# Side-chain replacements in an antibody Fv against a DUF3791 domain-containing protein

A tryptophan, set on a helix near a tyrosine and a run of basic residues, marks this site on the DUF3791 domain-containing protein from Bacteroidales. All structures and binding outcomes described here were computed, not measured.

Target sequence: MDKYQTDTYKKIHFAVMAIEASARKAHLSGKEMHDRLKRQDLIHKRLFRYYEQLHTQSLEWVTDDTIETLHNWEQEEKESKVC

Starting Fv: VH: EVQLVESGGGLVQPGGSLRLSCAASGFILSNSPMNWVRQAPGKGLEWVGEIVLFTLKDTTHYAESVKGRFTISRDDSKNSLYLQMNSLKTEDTAVYYCARYPRNIEDDDNPELNIDPWGQGTTVTVSS VL: DIVMTQTPLSLSVTPGQPASISCKSSQSLVNDLGYRSLNWVLQKPGQSPQRLIYEVSKRASGVPDRFSGSGSGTDFTLKISRVEAEDVGVYYCMQDETGWTFGQGTKLEIK

Here is the predicted structure of the unmutated complex.
């Protein structure tokens, strides 16, 4: 197996674990959590882009960071649509 | 509304220091990656660096031309971003912009949503 | 080090006519996870930059459909189907995956 393929698999696996753990903590299905994160561009631009920084943290820490960021970015979008 | 306002530019001698500020409003700075970009007179855009704000720790990256001389930091209580510039050179003369890391939100029906804000810029002149 | 090379560097267009700007990168702008990191940015006279196109071909919010982007891993094109007076400014291609890298810019003027 090519080392490049192995590194890509690790990033995908990390993102799946983060999404699933975040879904469980937020009481959402995996699909609902995934779709909301994707809309806010948090899968590629956070989970994949910062894999090197994030994967060394506990899953609990990553989950809290993910949920907090999602809620804050969704709140910003909601407030920008008022008026 | 989402806004970024830079300040702190001015005239400084080579070898001097200057600290630029970027005040954010309409969003929480601590969840958004932020960038500094500069534009020398009559020249194109040049990336200076980024700060990525995680819940507990910041991660910074810099262009090679400024590494070791410039430092990006933040103050959550003021919702503000800073660029500390040391050992300034004449080639650092530019308009400096802060900019939020762009979000690629597909199928947005709200044309008034400003998800890629840039500030108006602040001018730094490094000259004897 | 990614180098982004734009052609032409200056473009003078009669209103209503099409315009085309090319950008070449020294490395592929498609990463191993399939992200396409090429953007087009416009800086109108006296204004801050604004993004027109992201992920090679997707229009940012509020950008007219006369702007379109296309391209592959290293070769990209911005097209304006019918140039209007308000399109005057400097157009930059820009990658956003490993820091930001801008092309040299293309100044568009009206004849």
């Amino acid at each position: 197996m090519d080392k490049y393929q192995t590194d890509t698999y690790k990033k995908i696996h990390f993102a799946v674990m983060a999404i699933e753990a975040s879904a469980r903590k937020a009481h959402l299905s995996g699909k609902e959590m995934h779709d909301r994160l994707k809309r806010q561009d948090l899968i590629h631009k956070r989970l994949f882009r910062y894999y090197e920084q994030l994967h060394t943290q506990s899953l609990e820490w990553v989950t809290d960071d993910t949920i907090e960021t999602l809620h804050n970015w969704e709140q910003e979008e909601k407030e920008s649509k008022v008026c | 509304e989402v806004q970024l306002v830079e300040s702190g530019g001015g005239l400084v001698q080579p070898g001097g220091s200057l600290r630029l500020s970027c005040a954010a409003s309409g969003f929480i700075l601590s969840n958004s990656p932020m960038n500094w970009v500069r534009q020398a007179p009559g020249k194109g855009l040049e990336w200076v660096g980024e700060i990525v704000l995680f819940t507990l720790k910041d991660t910074t990256h810099y262009a090679e031309s400024v590494k070791g001389r410039f430092t990006i930091s933040r103050d959550d209580s003021k919702n503000s971003l800073y660029l500390q510039m040391n050992s300034l050179k004449t080639e650092d003369t530019a308009v400096y912009y802060c900019a939020r890391y762009p979000r690629n939100i597909e199928d947005d029906d709200n044309p008034e949503l400003n998800i890629d804000p840039w500030g108006q810029g602040t001018t730094v002149t490094v000259s004897s | 080090d990614i180098v982004m090379t734009q052609t032409p560097l200056s473009l003078s267009v009669t209103p209503g006519q099409p315009a085309s700007i090319s950008c070449k990168s020294s490395q592929s702008l498609v990463n191993d996870l399939g992200y396409r990191s090429l953007n087009w940015v416009l800086q109108k006279p006296g204004q801050s930059p604004q993004r027109l196109i992201y992920e090679v071909s997707k229009r940012a919010s509020g950008v007219p459909d006369r702007f379109s982007g296309s391209g592959s891993g290293t070769d990209f094109t911005l097209k304006i189907s019918r140039v209007e007076a308000e399109d005057v400014g400097v157009y930059y291609c820009m990658q956003d995956e490993t820091g930001w890298t801008f092309g040299q810019g293309t100044k568009l003027e009206i004849k």

Numbering is sequential along each chain. Binder residues are labelled VH or VL, and unlabelled residues belong to the target. In the starting model, CDR-H2 lay against Y50 and W61, CDR-H1 against N72 and E76, and CDR-H3, CDR-L1 and CDR-L3 around K45. Each trial modified the current lead, initially the starting Fv.

## Trial 1: VL N31P

On this prediction, VL N31P would weaken binding. Neither residue at this CDR-L1 position held a steady target contact. Elsewhere, VH T55 gained packing on W61, while VH N31 left T69 and VL D96 lost its salt bridge to K45. Proline may have constrained the loop unfavorably.

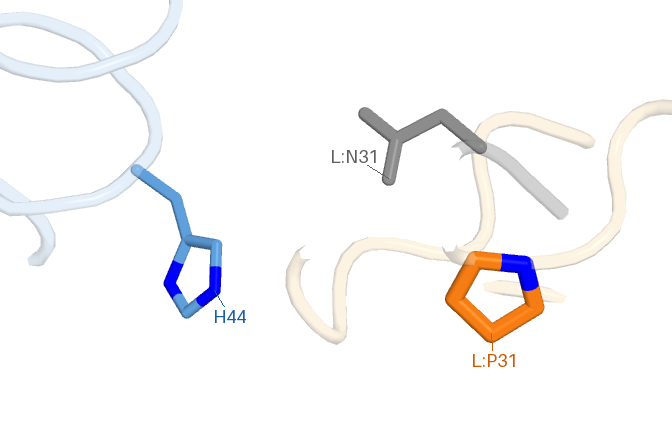
VL N31P near target H44, with the old side chain gray, the new one orange and the target blue. Only one of the repeated predictions is pictured each time, with dashes for its possible hydrogen bonds; the text counts only contacts that most of the models share.

## Trial 2: VH E50L, VH F54Y, VH T59L

Modelling these replacements gave greatly impaired binding. In CDR-H2, VH E50 had hydrogen-bonded to Y50, VH F54 had packed against R46, Y50, Q53, L54 and W61, and VH T59 had grazed Q53. The variant could not be placed reliably on the target, leaving its contacts unknown and no single replacement identifiable as the cause.

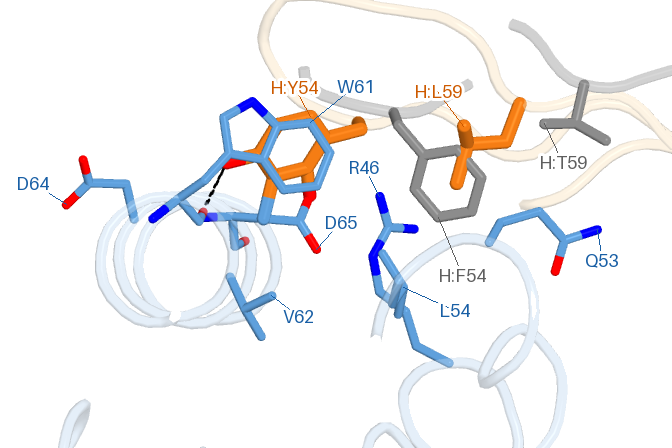
VH F54Y and VH T59L with target R46, Q53, L54, W61 and D65.

## Trial 3: VH N31I

With VH N31I, the Fv was predicted to bind more loosely. In CDR-H1, isoleucine kept the backbone hydrogen bond to W73 and packed against N72, W73 and E76, but could not reproduce asparagine's hydrogen bond to N72. Several other contacts shifted, including loss of the VH R100 salt bridge to E76. An amide probably suited this partly polar surface better.

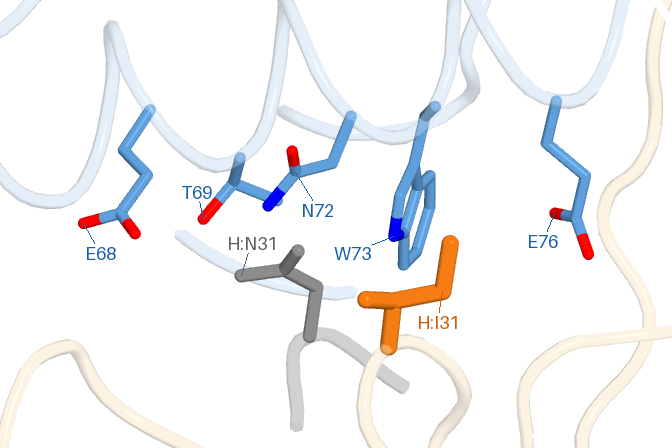
VH N31I with target T69, N72, W73 and E76.

## Trial 4: VH G26K

By prediction, VH G26K would make no difference to binding. The CDR-H1 glycine had only brushed E76, and lysine found no stable partner, although VH D107 gained a salt bridge to K81.

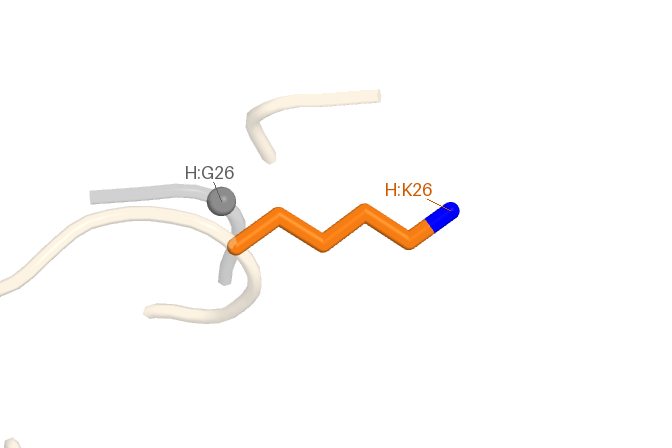
VH G26K, with no target residue close enough to draw.

## Trial 5: VH L56Y, VH Y101L, VL D32G

The model indicated improved binding for these replacements, and the variant became the current lead. In CDR-H3, VH L101 still packed against K45 and exchanged tyrosine's hydrogen bond to R49 for packing, plausibly along the aliphatic stems of both basic residues. VH Y56 in CDR-H2 lost leucine's contact with W61, and VL G32 in CDR-L1 grazed T8 but no longer Y4. The salt bridge to R49 passed from VL E97 to VH E50, which also packed against Y50. The gain could not be assigned to one replacement.

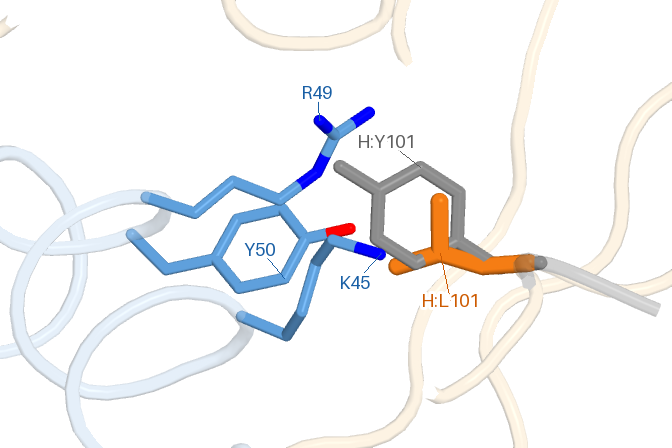
VH Y101L with target K45, R49 and Y50.

## Trial 6: VH V52Q, VL N31M, VL W100D

With these replacements, the Fv was predicted to bind far more loosely. VH Q52 still lay against Y50, while faint contacts gave way to packing of VL M31 on F48 and a salt bridge from VL D100, in CDR-L3, to R49. Despite other gains, hydrogen bonds to N72 and E68 and packing on I12 disappeared. These contacts did not readily explain so large a decline.

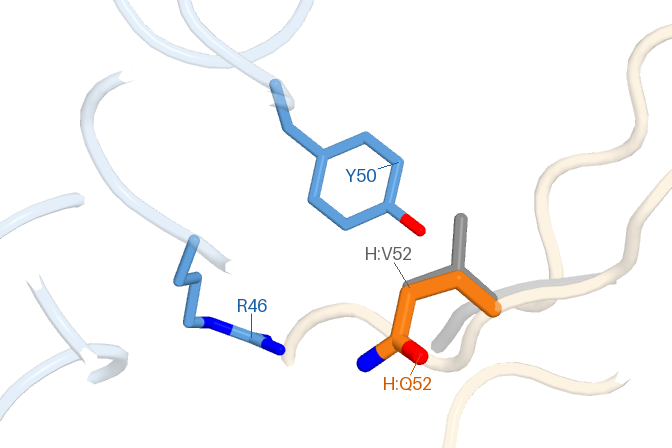
VH V52Q with target R46 and Y50.

## Trial 7: VH L53K

On this prediction, VH L53K would strengthen binding, and it was carried into the current lead. Leucine and lysine made the same backbone hydrogen bond from CDR-H2 to R46, so direct contacts did not explain the gain. A positive charge may have complemented the acidic surface around D65.

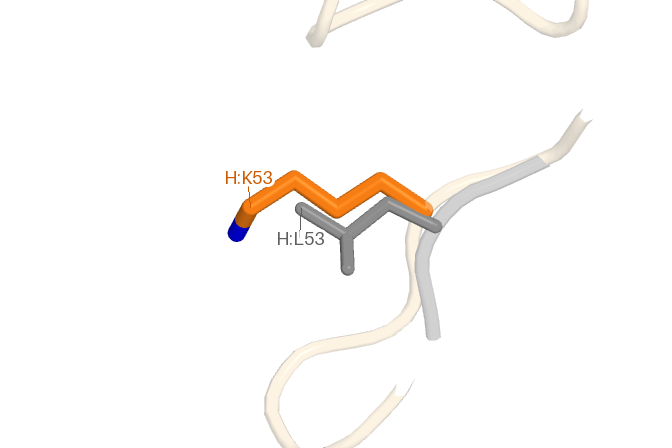
VH L53K, with no target residue close enough to draw.

## Trial 8: VL E97Y

Modelling VL E97Y gave essentially unaltered binding. A hydrogen bond to K11 replaced this CDR-L3 position's salt bridge to the same lysine, and the VL V30 backbone bonded to Y4. The charge appeared dispensable.

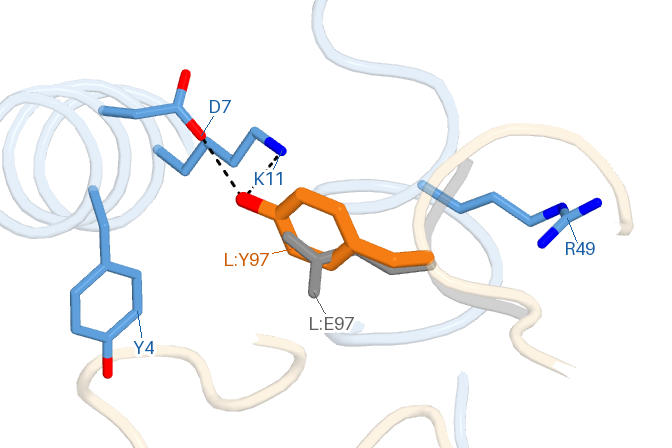
VL E97Y with target Y4, D7, K11 and R49.

## Trial 9: VH F54K, VH T55N, VL G99D

This combination was expected to bind more loosely than the current lead. Lysine lost all the packing of VH F54 against R46, Y50, Q53, L54, W61 and D65. VH N55 rested against W61, without threonine's hydrogen bonds to D65 and E68, and VL D99 lost glycine's marginal contact with R49. A new salt bridge from VH K53 to D65 accompanied wider rearrangements. Disruption of CDR-H2 was the likeliest cause, although no replacement was tested alone.

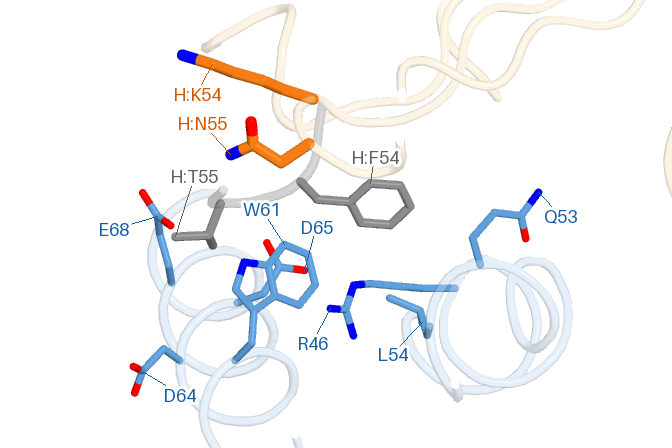
VH F54K and VH T55N with target R46, L54, W61, D65 and E68.

## Trial 10: VH L101W

By prediction, VH L101W would leave binding about the same. Tryptophan only grazed K45 and R49, where leucine had packed, but VH I105 and VH E106 gained contacts with R39, possibly compensating.

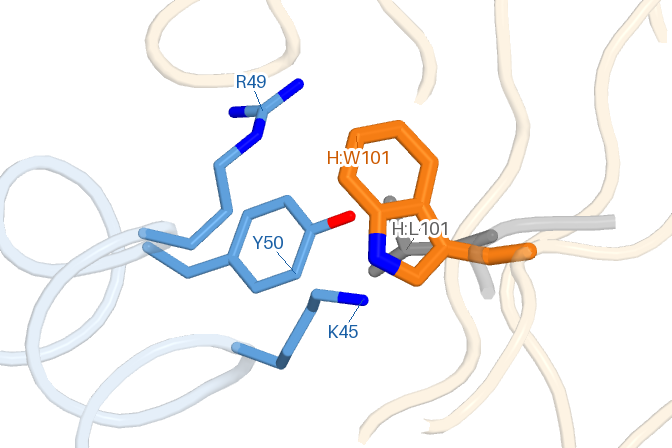
VH L101W with target K45, R49 and Y50.

## Trial 11: VL G99P

The model showed no clear change in binding for VL G99P. Proline lost a faint CDR-L3 contact with R49, which instead hydrogen-bonded to VL T98. The VL D96 salt bridge to K45 disappeared, but so did a potentially repulsive approach of VL R51 to that lysine.

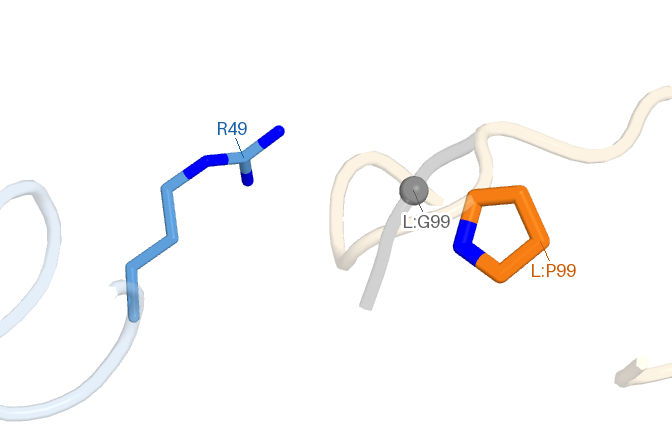
VL G99P with target R49.

## Trial 12: VH I28H

With VH I28H, predicted binding resembled that of the current lead. A CDR-H1 backbone hydrogen bond to E76 gave way to glancing contacts with E76 and E79, suggesting that the bond contributed little.

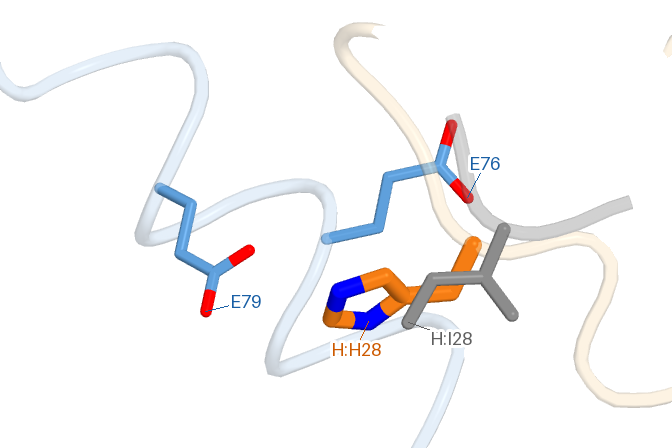
VH I28H with target E76 and E79.

## Trial 13: VH N104E

On this prediction, VH N104E would make binding no different. The CDR-H3 glutamate kept the backbone hydrogen bond to D41 and took over the K45 salt bridge from VL D96. Its charge also lay near D41, so attraction and repulsion may have cancelled.

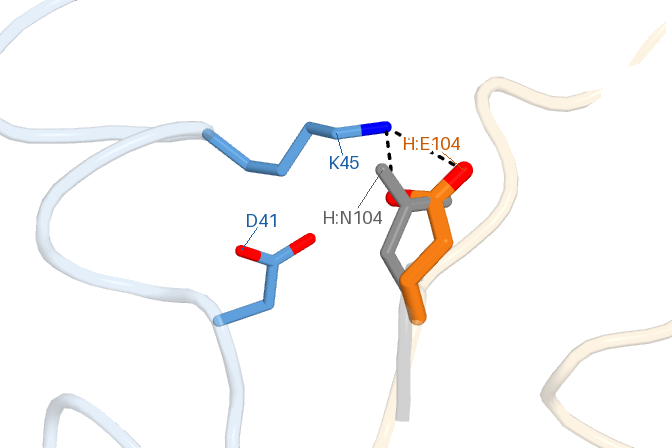
VH N104E with target D41 and K45.

## Trial 14: VL L33W, VL R36N, VL D96E

Modelling these replacements gave comparable binding. In CDR-L1, VL W33 extended leucine's packing on I12 to I43 and F48, while VL N36 lost a slight contact with H44. VL E96 kept the backbone bond to R49 but not the K45 salt bridge. The broader hydrophobic contact brought no net benefit in this combination.

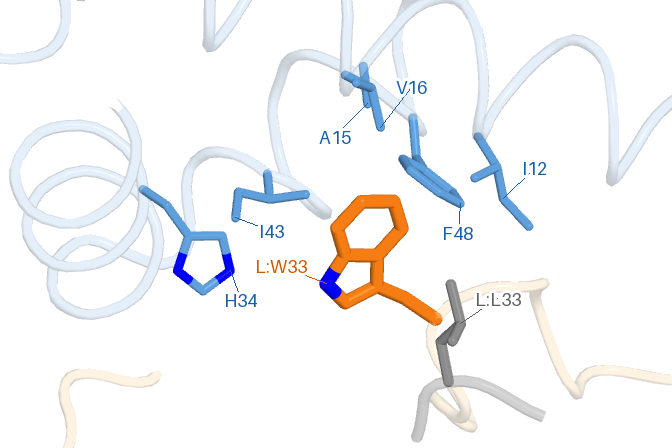
VL L33W with target I12, A15, V16, I43 and F48.

## Trial 15: VL S28L, VL L33G, VL W100Q

This variant was predicted to bind much like the current lead. VL L28 gained packing on Y4, VL G33 gave up packing on I12, and VL Q100 lost a marginal contact with R49. New bonds to K81 and R49 elsewhere may have offset the losses.

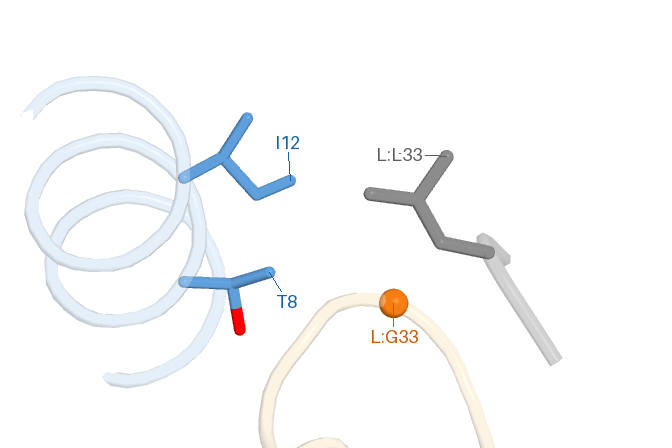
VL L33G with target T8 and I12.

## Trial 16: VH N104S, VH D107Y, VL L29Y

By prediction, these replacements would hardly alter binding. VH S104 retained the backbone bond to D41, and VL Y29 gained packing on Y4. VH Y107 traded salt bridges to R39 and K81 for a hydrogen bond to Q40 and packing on E77. Removing a negative charge beside E77 may have balanced the lost bridges.

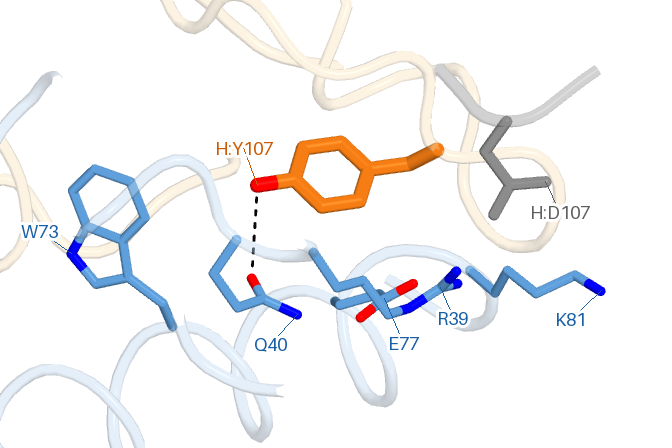
VH D107Y with target R39, Q40, E77 and K81.

## Trial 17: VL V30L

The model indicated unchanged binding for VL V30L. A light CDR-L1 contact with Y4 became a backbone hydrogen bond, but the larger side chain added no packing.

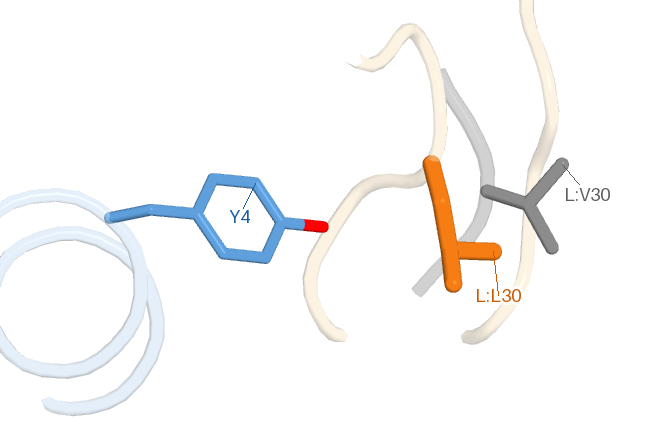
VL V30L with target Y4.

## Trial 18: VH N104D, VL E97Y, VL G99P

With these replacements, computed binding was about that of the current lead. VH D104 bridged to K45, but lost the backbone bond to D41 and placed a like charge beside it. VL Y97 lost the K11 salt bridge, and VL P99 no longer brushed R49. Added CDR-H3 packing on R39, E76 and E77 may have compensated.

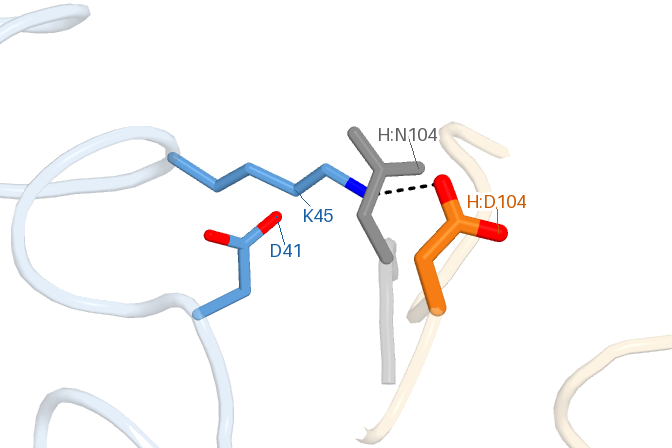
VH N104D with target D41 and K45.

## The resulting design and the target's preferences

The best design came from trial 7 and carried VH L53K, VH L56Y, VH Y101L and VL D32G. It was predicted to bind far better than the starting Fv, with a confidently modelled interface. In this model, VH Y56 packed against W61 and D64 and hydrogen-bonded to D64, contacts absent when it was introduced.

Final Fv: VH: EVQLVESGGGLVQPGGSLRLSCAASGFILSNSPMNWVRQAPGKGLEWVGEIVKFTYKDTTHYAESVKGRFTISRDDSKNSLYLQMNSLKTEDTAVYYCARLPRNIEDDDNPELNIDPWGQGTTVTVSS VL: DIVMTQTPLSLSVTPGQPASISCKSSQSLVNGLGYRSLNWVLQKPGQSPQRLIYEVSKRASGVPDRFSGSGSGTDFTLKISRVEAEDVGVYYCMQDETGWTFGQGTKLEIK

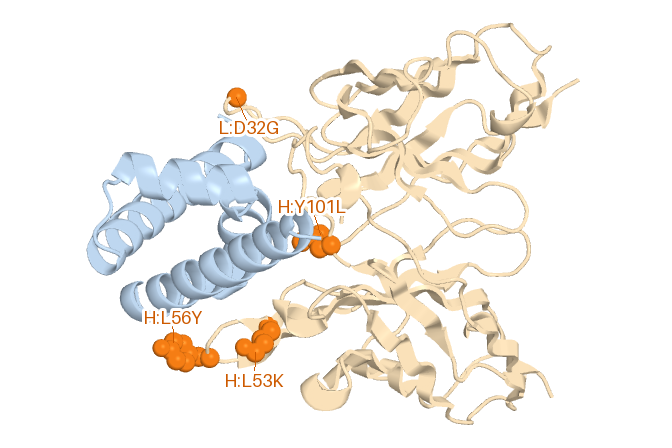
The final complex, with the target pale blue, the binder pale orange and side chains that differ from the start as orange spheres.

The predictions favored an interface anchored by CDR-H2: phenylalanine at VH 54 against Y50, L54 and W61, threonine at VH 55 bonding to D65 and E68, and glutamate at VH 50 and valine at VH 52 against Y50. Every variant that altered these residues fared worse, though always with several replacements at once. Single replacements supported lysine over leucine at VH 53, and a hydrogen-bonding asparagine over isoleucine at VH 31, facing N72.

Tyrosine at VH 56, leucine at VH 101 and glycine at VL 32 were favored as a group, and VH 101 also accepted tryptophan. VH 104, VH 107 and much of CDR-L1 and CDR-L3 tolerated varied side chains without predicted gain. The predictions argued against proline at VL 31, against combining VH V52Q with VL N31M and VL W100D, and against giving up the aromatic packing and hydrogen bonds of CDR-H2, even where new salt bridges formed.